Reshaping a minibinder against a zinc-ribbon OB-fold protein

A glutamine lies on a strand of the target, offering a polar side chain close to valine and leucine surfaces. The target is a Zn-ribbon domain-containing OB-fold protein from Microbacteriaceae, and the binder is a helical protein of 81 residues. Every structure and binding outcome here is computed, and none is measured.

Target sequence: MNERRSADPDLFRADGEAPVLLGSRCDKDEESFYPRRWSCPVCLGPVHDVELSQSGELYSYSFIYVPTFGKAQLDAEGYGVGQVDLPEGVRVQTTLEGDPKSWRIGDTMHLTYTTVDTTDGVDTVLYSFAPTA

Starting binder: DREERILAEKKQILLEKYGLSEEQADELIKIVRKYIGNRDDPETWFHLVQELANFVAENAGALGKSPAKVILLADELFYNF

Structure prediction before any mutation:
Amino acid sequence: MNERRSADPDLFRADGEAPVLLGSRCDKDEESFYPRRWSCPVCLGPVHDVELSQSGELYSYSFIYVPTFGKAQLDAEGYGVGQVDLPEGVRVQTTLEGDPKSWRIGDTMHLTYTTVDTTDGVDTVLYSFAPTA
Amino acid sequence: DREERILAEKKQILLEKYGLSEEQADELIKIVRKYIGNRDDPETWFHLVQELANFVAENAGALGKSPAKVILLADELFYNF
Repeated sequence: MNERRSADPDLFRADGEAPVLLGSRCDKDEESFYPRRWSCPVCLGPVHDVELSQSGELYSYSFIYVPTFGKAQLDAEGYGVGQVDLPEGVRVQTTLEGDPKSWRIGDTMHLTYTTVDTTDGVDTVLYSFAPTA
Repeated sequence: DREERILAEKKQILLEKYGLSEEQADELIKIVRKYIGNRDDPETWFHLVQELANFVAENAGALGKSPAKVILLADELFYNF
């Protein structure tokens, strides 16, 4: 079992079975934000740190095609991306996991890890979202 | 003016946290500036992400195939306006 490390611990913690996204909430307006910020963009007042929900609803998805440089470009490879709306009113931009044919706008999605790199038995991970069965 | 202050702060993060050159950071800020006015449209984010993927591929070589780098940059650059 490999040790796990967050690719950006300012954005999310990777110390549990699923990522924990780190956001802010306005002390007065109770609106939530991701990533964390110093002040509320509406009232300019103080905010406090919060941990955001680990599931939400798929709002949108698309595909990103990675360009190839050097030799002649043979096949474009790509990956799924999308936006997931959390109950706090935050929209998270993310890669998507699972079978693209199963993705439906409005479906429940949950946070999971995707491995970015593995070095010396340590997995550096990013958050991603997958359909909830 | 508020947007320009935020963009200047984001540029500083690109220089310090991501180790980009001044020219690379300026290019990324130029990309973000094109899209921040239409942030509510999901197509805007998809276009931004595609441009970020192209940037990473052109400026970092091996990083051009890393969705994680692209999403991390999008997180840093396209939120909190």

That glutamine is the target's Gln93. The binder's third and fourth helices lie across it and the surrounding strands. Each variant is built on the working design, the best so far, and compared with it. Swaps are always in the binder, and the residues they touch belong to the target.

We begin with tryptophan 45 to tyrosine and alanine 68 to leucine. The tryptophan covers Val81, Gly82, Gln83 and Gln93, hydrogen bonding to Gln93, while the alanine meets Val116 and Leu126. With these swaps, predicted association is disfavored relative to the working design. Tyrosine keeps only Gln93 and leucine only Val116. The smaller ring probably covers too little, though either swap could be responsible.

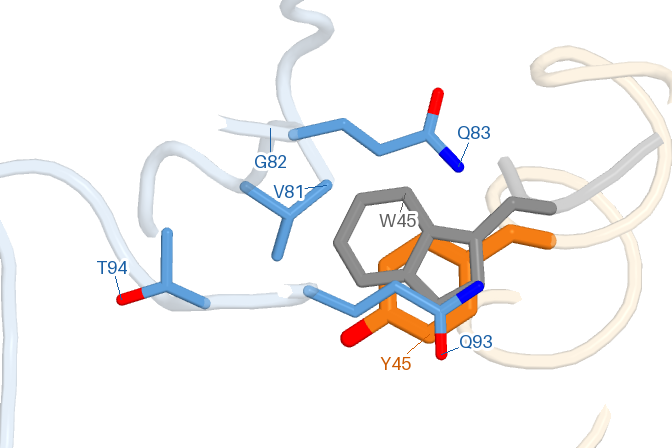
Tryptophan 45 to tyrosine beside target Val81, Gln83 and Gln93, with the old side chain gray, the new one orange and target residues blue. These views use one predicted model apiece and draw its polar contacts as dashes; the discussion ignores those that don't recur across predictions.

Next come phenylalanine 46 to valine and glycine 64 to phenylalanine. Phe46 lies across Ser60, Tyr61, Ser62 and Val81; the loop glycine has no lasting contact. This variant is predicted to lose much of its affinity. Valine reaches only Ser62, and the new ring finds no partner. Lost coverage may combine with strain in a loop deprived of its flexible glycine.

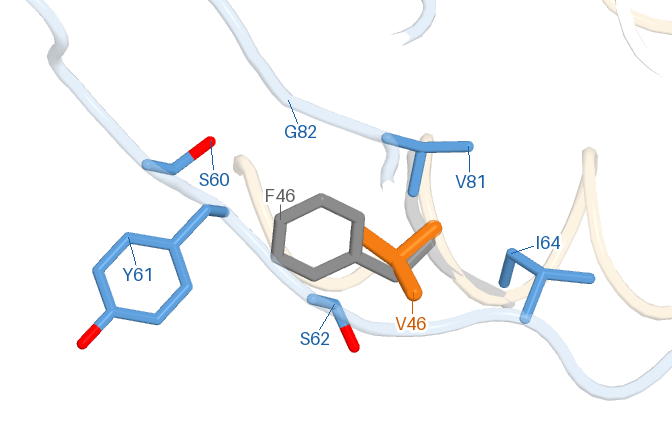
Phenylalanine 46 to valine, with target Ser60, Tyr61, Ser62 and Val81.

Now take glutamine 50 to valine, glutamate 58 to methionine and glycine 64 to isoleucine. Only the glutamine has steady contacts, resting against Ile64 and hydrogen bonding to the Tyr65 backbone. We drop this variant, as it is predicted to bind far worse. It cannot be placed reliably on the target, so the cause is uncertain, although valine has no side-chain group to make that bond.

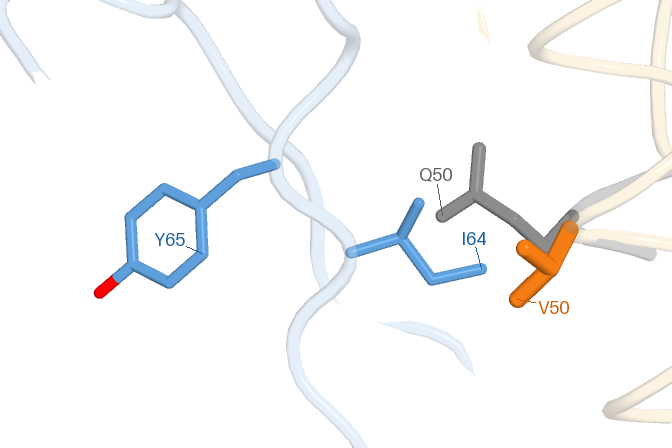
Glutamine 50 to valine, with target Ile64 and Tyr65.

Tryptophan 45 to tyrosine returns with alanine 68 to glycine, altering the contacts around Gln93 and at Val116 and Leu126. Relative to the working design, the modelled interaction is weaker. Tyrosine again keeps only Gln93, and glycine merely grazes the alanine's partners. Both swaps remove nonpolar surface, and glycine may also loosen the helix.

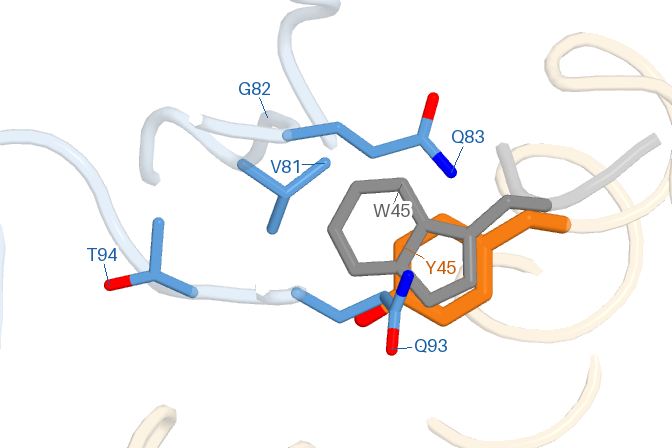
Tryptophan 45 to tyrosine, with target Val81, Gly82, Gln83 and Gln93.

Consider phenylalanine 46 to methionine, at the Ser60 to Ser62 strand and Val81, with leucine 72 to phenylalanine, where the leucine touches Leu126. Predicted association is on par with the working design, which stays unchanged. Methionine holds only Ser62, but Phe72 spreads over Ala7, Asp8, Leu11, Phe12, Leu126 and Tyr127. A gain on one helix may offset a loss on the other.

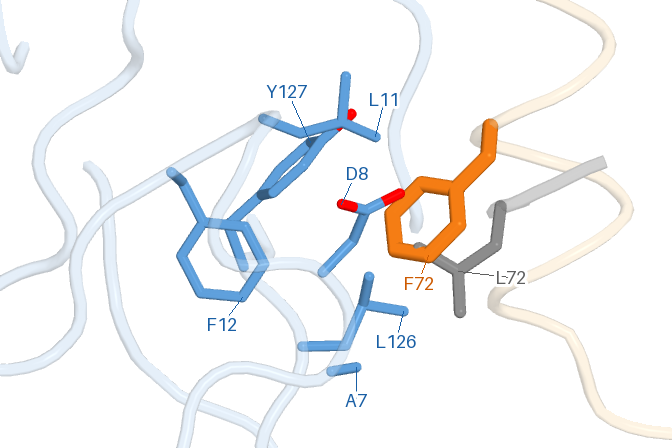
Leucine 72 to phenylalanine, with target Ala7, Asp8, Leu11, Phe12, Leu126 and Tyr127.

Another variant combines tryptophan 45 to tyrosine, valine 49 to isoleucine and phenylalanine 78 to glutamine. Beside the tryptophan's patch, the valine meets Ile64 and the phenylalanine brushes Gln93. The variant is expected to lose affinity. Tyrosine now hydrogen bonds to the backbones of Gly82 and Thr94, isoleucine adds Val81, and Gln78 makes only glancing contact. The binder's Tyr79, however, lets go of Tyr34 and Gln93, which may outweigh those gains.

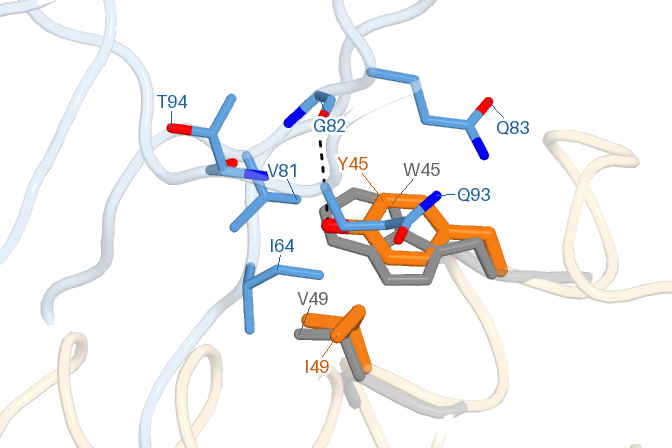
Tryptophan 45 to tyrosine and valine 49 to isoleucine, with target Ile64, Val81, Gly82, Gln93 and Thr94.

We turn to lysine 17 to glutamate, aspartate 40 to methionine and leucine 72 to glutamine. The lysine forms a salt bridge with Asp8, the aspartate skims Arg91, and the leucine touches Leu126. Predicted binding is worse, so the variant is set aside. Glutamine retains Leu126 and methionine brushes Gln83, but the salt bridge is gone. Reversing the charge near an aspartate is a plausible cost.

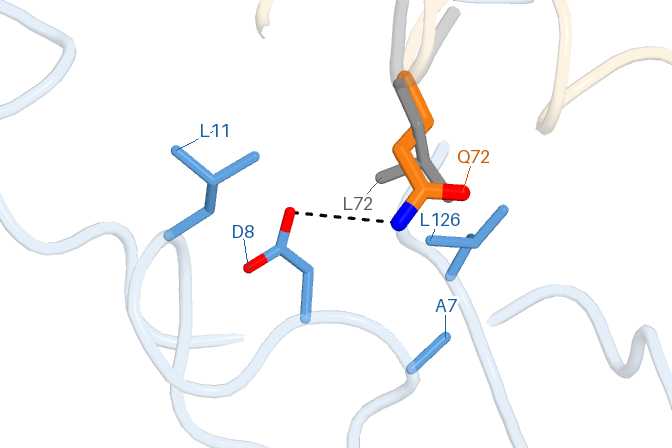
Leucine 72 to glutamine, with target Ala7, Asp8, Leu11 and Leu126.

The next swaps are aspartate 40 to glutamine, proline 42 to asparagine and isoleucine 71 to serine. The aspartate grazes Arg91, the proline sits against Tyr59, and the isoleucine contacts Thr94, Thr95 and Leu126. Together they make the computed interaction much weaker, and no dependable arrangement of the complex emerges. Turning nonpolar contact points polar on both helices may be too disruptive.

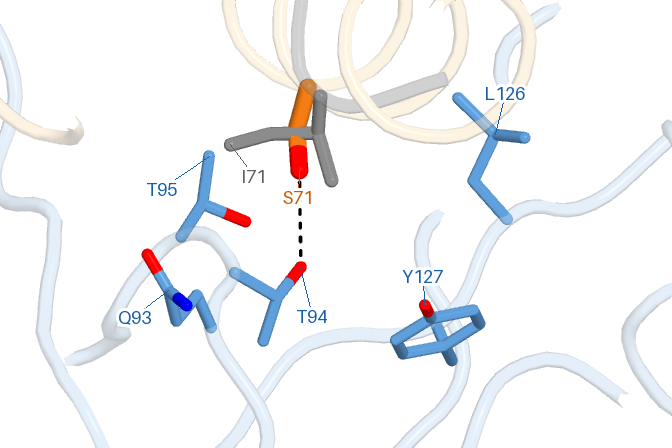
Isoleucine 71 to serine, with target Thr94, Thr95 and Leu126.

Now try arginine 2 to tryptophan, phenylalanine 46 to threonine and leucine 72 to tyrosine. The arginine sits near the like-charged Arg37, the phenylalanine spans Ser60 to Ser62 and Val81, and the leucine meets Leu126. Association is strongly disfavored in the prediction. Trp2 finds no partner, threonine keeps only Ser62, and tyrosine only Leu126. Unlike Phe72 earlier, this ring seems to offer no compensation for losses at position 46.

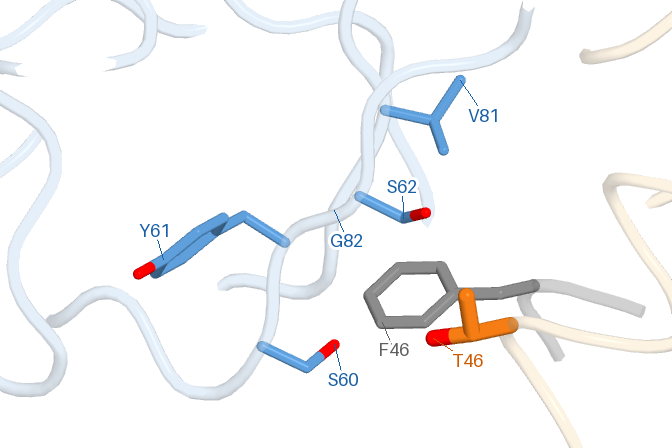
Phenylalanine 46 to threonine, with target Ser60, Tyr61, Ser62 and Val81.

Lysine 69 to arginine comes with aspartate 75 to asparagine. The lysine has no regular partner, while the aspartate touches Leu11 and hydrogen bonds to Tyr127. This variant is predicted to gain affinity and becomes the working design. Asparagine keeps the Tyr127 bond, contacts Tyr34 and Gln93, and bonds to the Gln93 backbone. Its neutral amide can donate hydrogen bonds, which probably suits this strand, though Arg69 may help without direct contact. The binder's Glu9 also gains a salt bridge to Arg37.

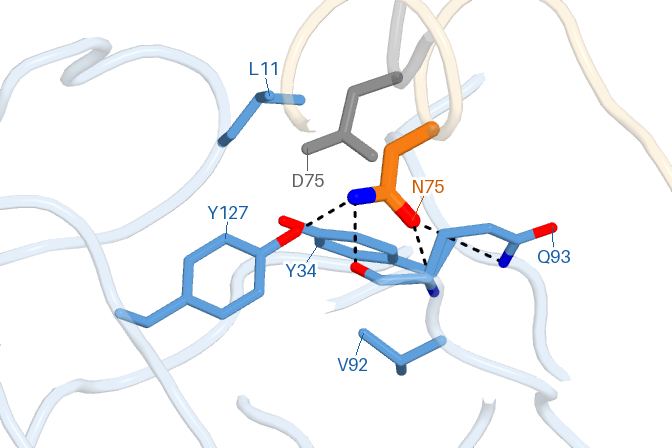
Aspartate 75 to asparagine, with target Leu11, Tyr34, Gln93 and Tyr127.

From there we test glutamate 9 to proline and glutamate 76 to asparagine. Glu9 pairs with Arg37, and Glu76 lies close to the similarly charged Asp8. This variant is dropped, with far worse predicted binding. Asparagine turns that repulsion into a hydrogen bond to Asp8, while proline has no steady contact. Proline probably distorts the binder's first helix, masking any benefit.

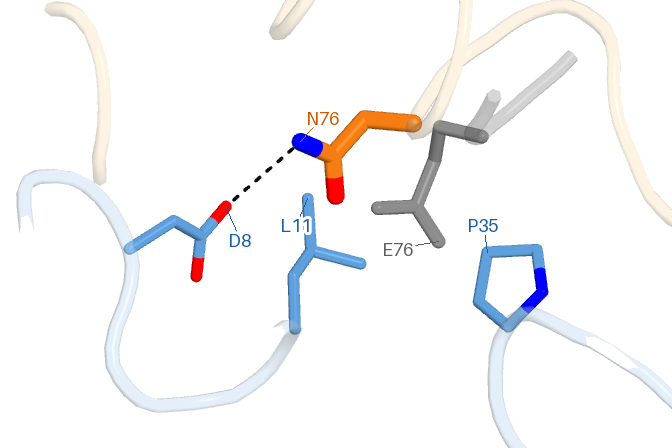
Glutamate 76 to asparagine, with target Asp8, Leu11 and Pro35.

Next are glutamate 9 to isoleucine, phenylalanine 55 to tyrosine and isoleucine 71 to valine. The glutamate bridges to Arg37, the phenylalanine has no stable contact, and the isoleucine now touches Val81, Thr94 and Leu126. The modelled interaction grows stronger, and all three swaps carry forward. Ile9 and Tyr55 make no steady contacts, so the Arg37 bridge appears dispensable. The binder shifts, with Val71 against Thr94 and Thr95, its Trp45 reaching Thr94 and its Arg69 reaching Val116. The smaller valine may allow this reseating.

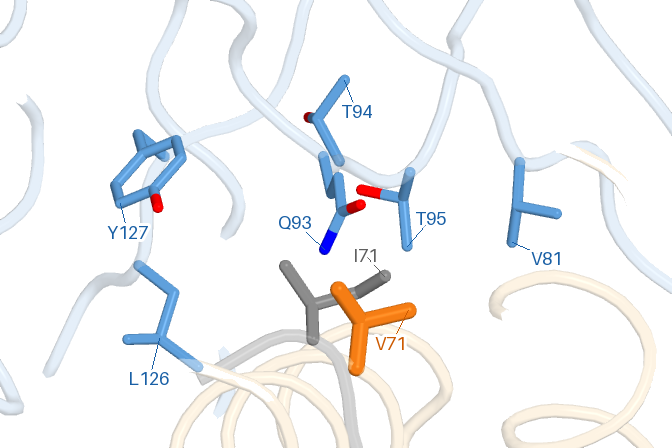
Isoleucine 71 to valine, with target Val81, Thr94, Thr95 and Leu126.

Now combine glutamate 58 to lysine, leucine 72 to glutamine and tyrosine 79 to leucine. The old residues respectively graze Phe69, touch Leu126 and rest on Pro35. Predicted association is favored, making this the working design. Lys58 has no lasting partner, and Leu79 keeps Pro35. Gln72 retains Leu126 and hydrogen bonds to Asp8 and the Ala7 backbone. These bonds, absent when glutamine accompanied Glu17, may explain the gain, but the swap is never tested alone.

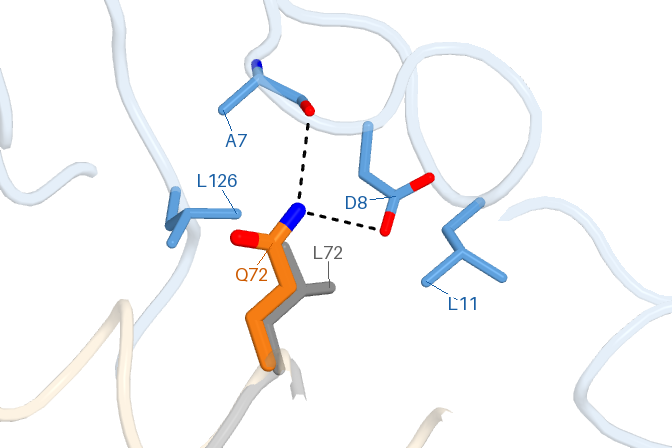
Leucine 72 to glutamine, with target Ala7, Asp8, Leu11 and Leu126.

We follow with glutamine 50 to tyrosine, alanine 57 to valine and leucine 79 to phenylalanine. The glutamine holds Ile64 and the Tyr65 backbone, the alanine skims Val66, and the leucine meets Pro35. Affinity is expected to fall. Valine engages Val66 and Thr68, but tyrosine keeps only Ile64, and phenylalanine trades Pro35 for Gln93. The added packing apparently fails to repay the lost backbone bond and proline contact.

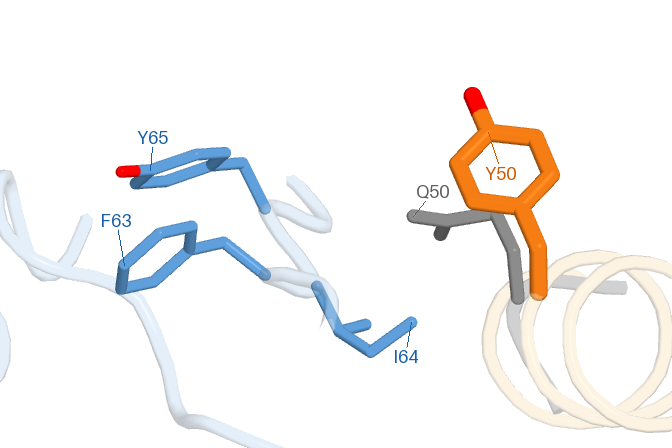
Glutamine 50 to tyrosine, with target Phe63, Ile64 and Tyr65.

Then come phenylalanine 46 to lysine and arginine 69 to isoleucine. The ring now stretches from Ser60, Tyr61 and Ser62 to Val81, Gly82 and Gln83, and the arginine lies against Val116 and Leu126. We discard this variant, which is predicted to bind worse. Lysine touches Ser62 and bonds to the Tyr61 backbone, while isoleucine keeps only Val116. A new hydrogen bond seems a poor exchange for broad packing.

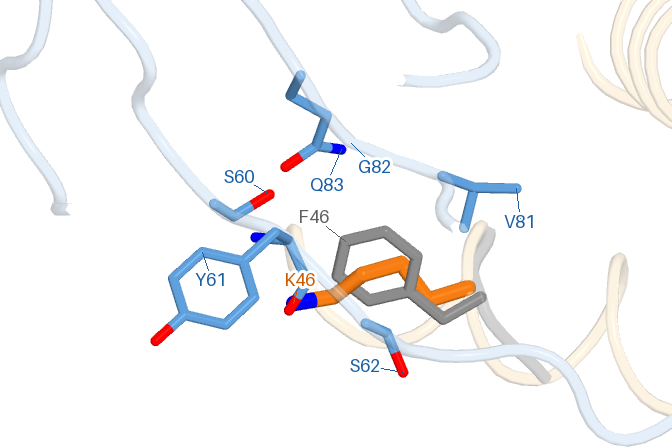
Phenylalanine 46 to lysine, with target Ser60, Tyr61, Ser62, Val81 and Gln83.

Lysine 17 to histidine is paired with leucine 79 to phenylalanine, changing the partners of Asp8 and Pro35. The computed interaction is weaker than the working design's. Histidine, mostly uncharged, loses the salt bridge, and phenylalanine again moves to Gln93. The binder's Gln72 also releases Asp8, suggesting that the contacts around this aspartate support each other.

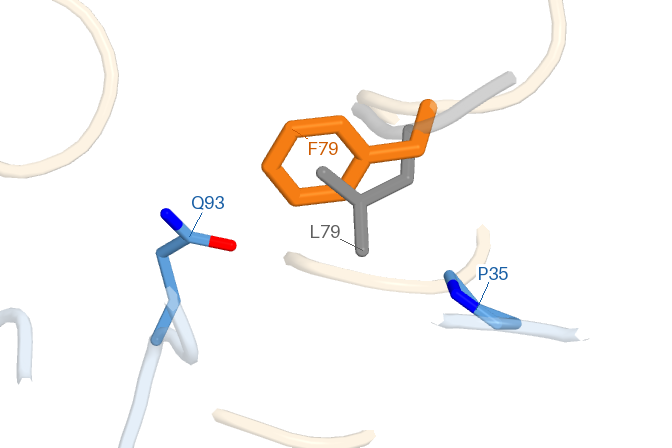
Leucine 79 to phenylalanine, with target Pro35 and Gln93.

Take tryptophan 45 to glutamine, glutamine 50 to isoleucine and alanine 68 to tyrosine. The tryptophan covers Val81, Gln93 and Thr94, the glutamine holds Ile64 and the Tyr65 backbone, and the alanine touches Leu126. Predicted association is heavily disfavored. Gln45 holds only Gln93, and Ile50 moves to Ser62. Tyr68 spreads across Thr95, Thr114, Leu126 and Ser128 and bonds to Glu97, but the binder shifts and loses its Asp8 salt bridge and its contacts with Tyr59 and Ser60. The bulky ring may lever it out of place.

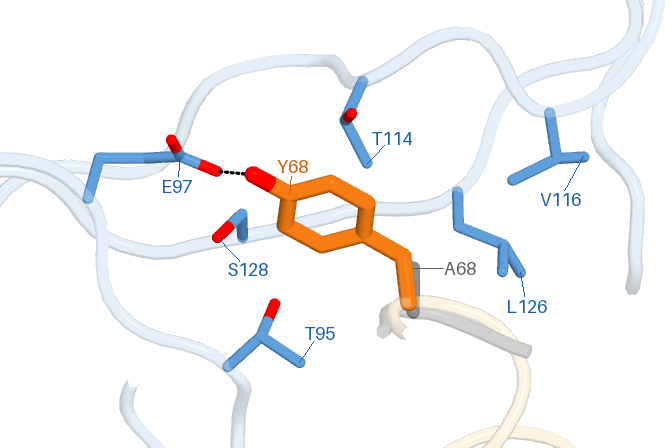
Alanine 68 to tyrosine, with target Thr95, Glu97, Thr114, Leu126 and Ser128.

Lysine 17 to glutamine and phenylalanine 46 to glutamate replace the Asp8 salt bridge and the ring spanning Ser60 to Ser62 and Val81 to Gln83. This variant is predicted to suffer a large loss of affinity. Gln17 has no steady partner, and glutamate only touches Ser62 and bonds to Ser60. The binder's Gln72 loses its hydrogen bonds too. A carboxylate is probably costly to bury on this uncharged patch.

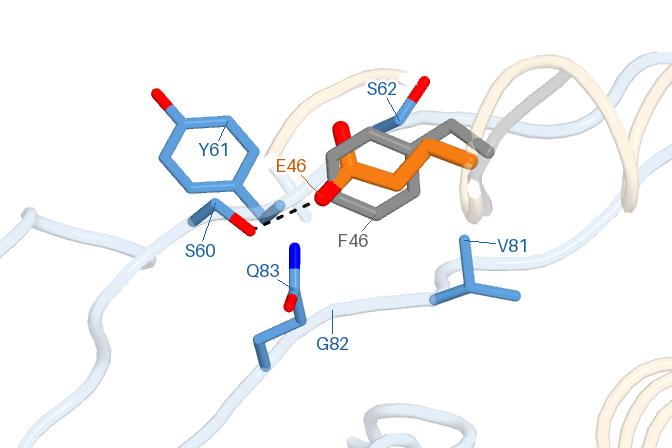
Phenylalanine 46 to glutamate, with target Ser60, Tyr61, Ser62, Val81 and Gln83.

The best design carries Ile9, Tyr55, Lys58, Arg69, Val71, Gln72, Asn75 and Leu79. It is predicted to bind far better than the starting binder, with a confidently modelled interface.

Final binder: DREERILAIKKQILLEKYGLSEEQADELIKIVRKYIGNRDDPETWFHLVQELANYVAKNAGALGKSPARVVQLANELFLNF

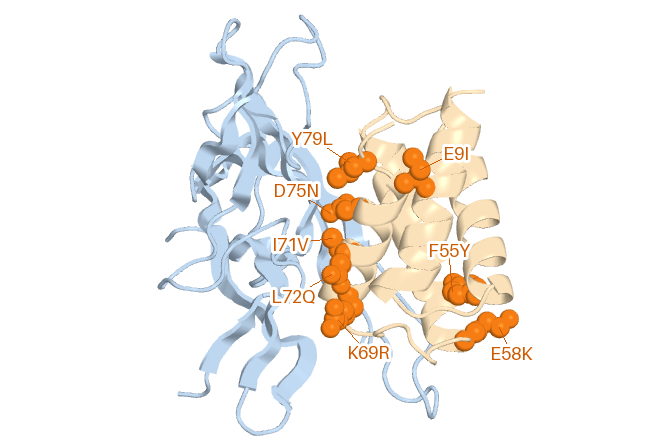
The final complex, with the target pale blue, the binder pale orange and side chains that differ from the start as orange spheres.

Because swaps come in groups, each preference is an inference. The predictions favor broad aromatic side chains on the binder's third helix: Trp45 over the target's Val81, Gln93 and Thr94, and Phe46 across Ser60 to Ser62 and Val81. On the fourth helix they favor compact nonpolar residues, Ala68 against Leu126 and Val71 against Thr94 and Thr95, with Arg69 reaching Val116. The binder's Pro42 and Leu79 cover the target's Tyr59 and Pro35.

Around this packing, the predictions favor amides that bond to the target's backbone: Gln50 to Tyr65, Gln72 to Ala7 and Asn75 to Gln93. The target's Asp8 appears to want a positive partner, supplied by the binder's Lys17. In the binder, the models argue against smaller or charged replacements for the two aromatics, bulk at position 68, serine at 71, phenylalanine at 79, replacing Gly64 with a bulky residue, and proline inside the first helix.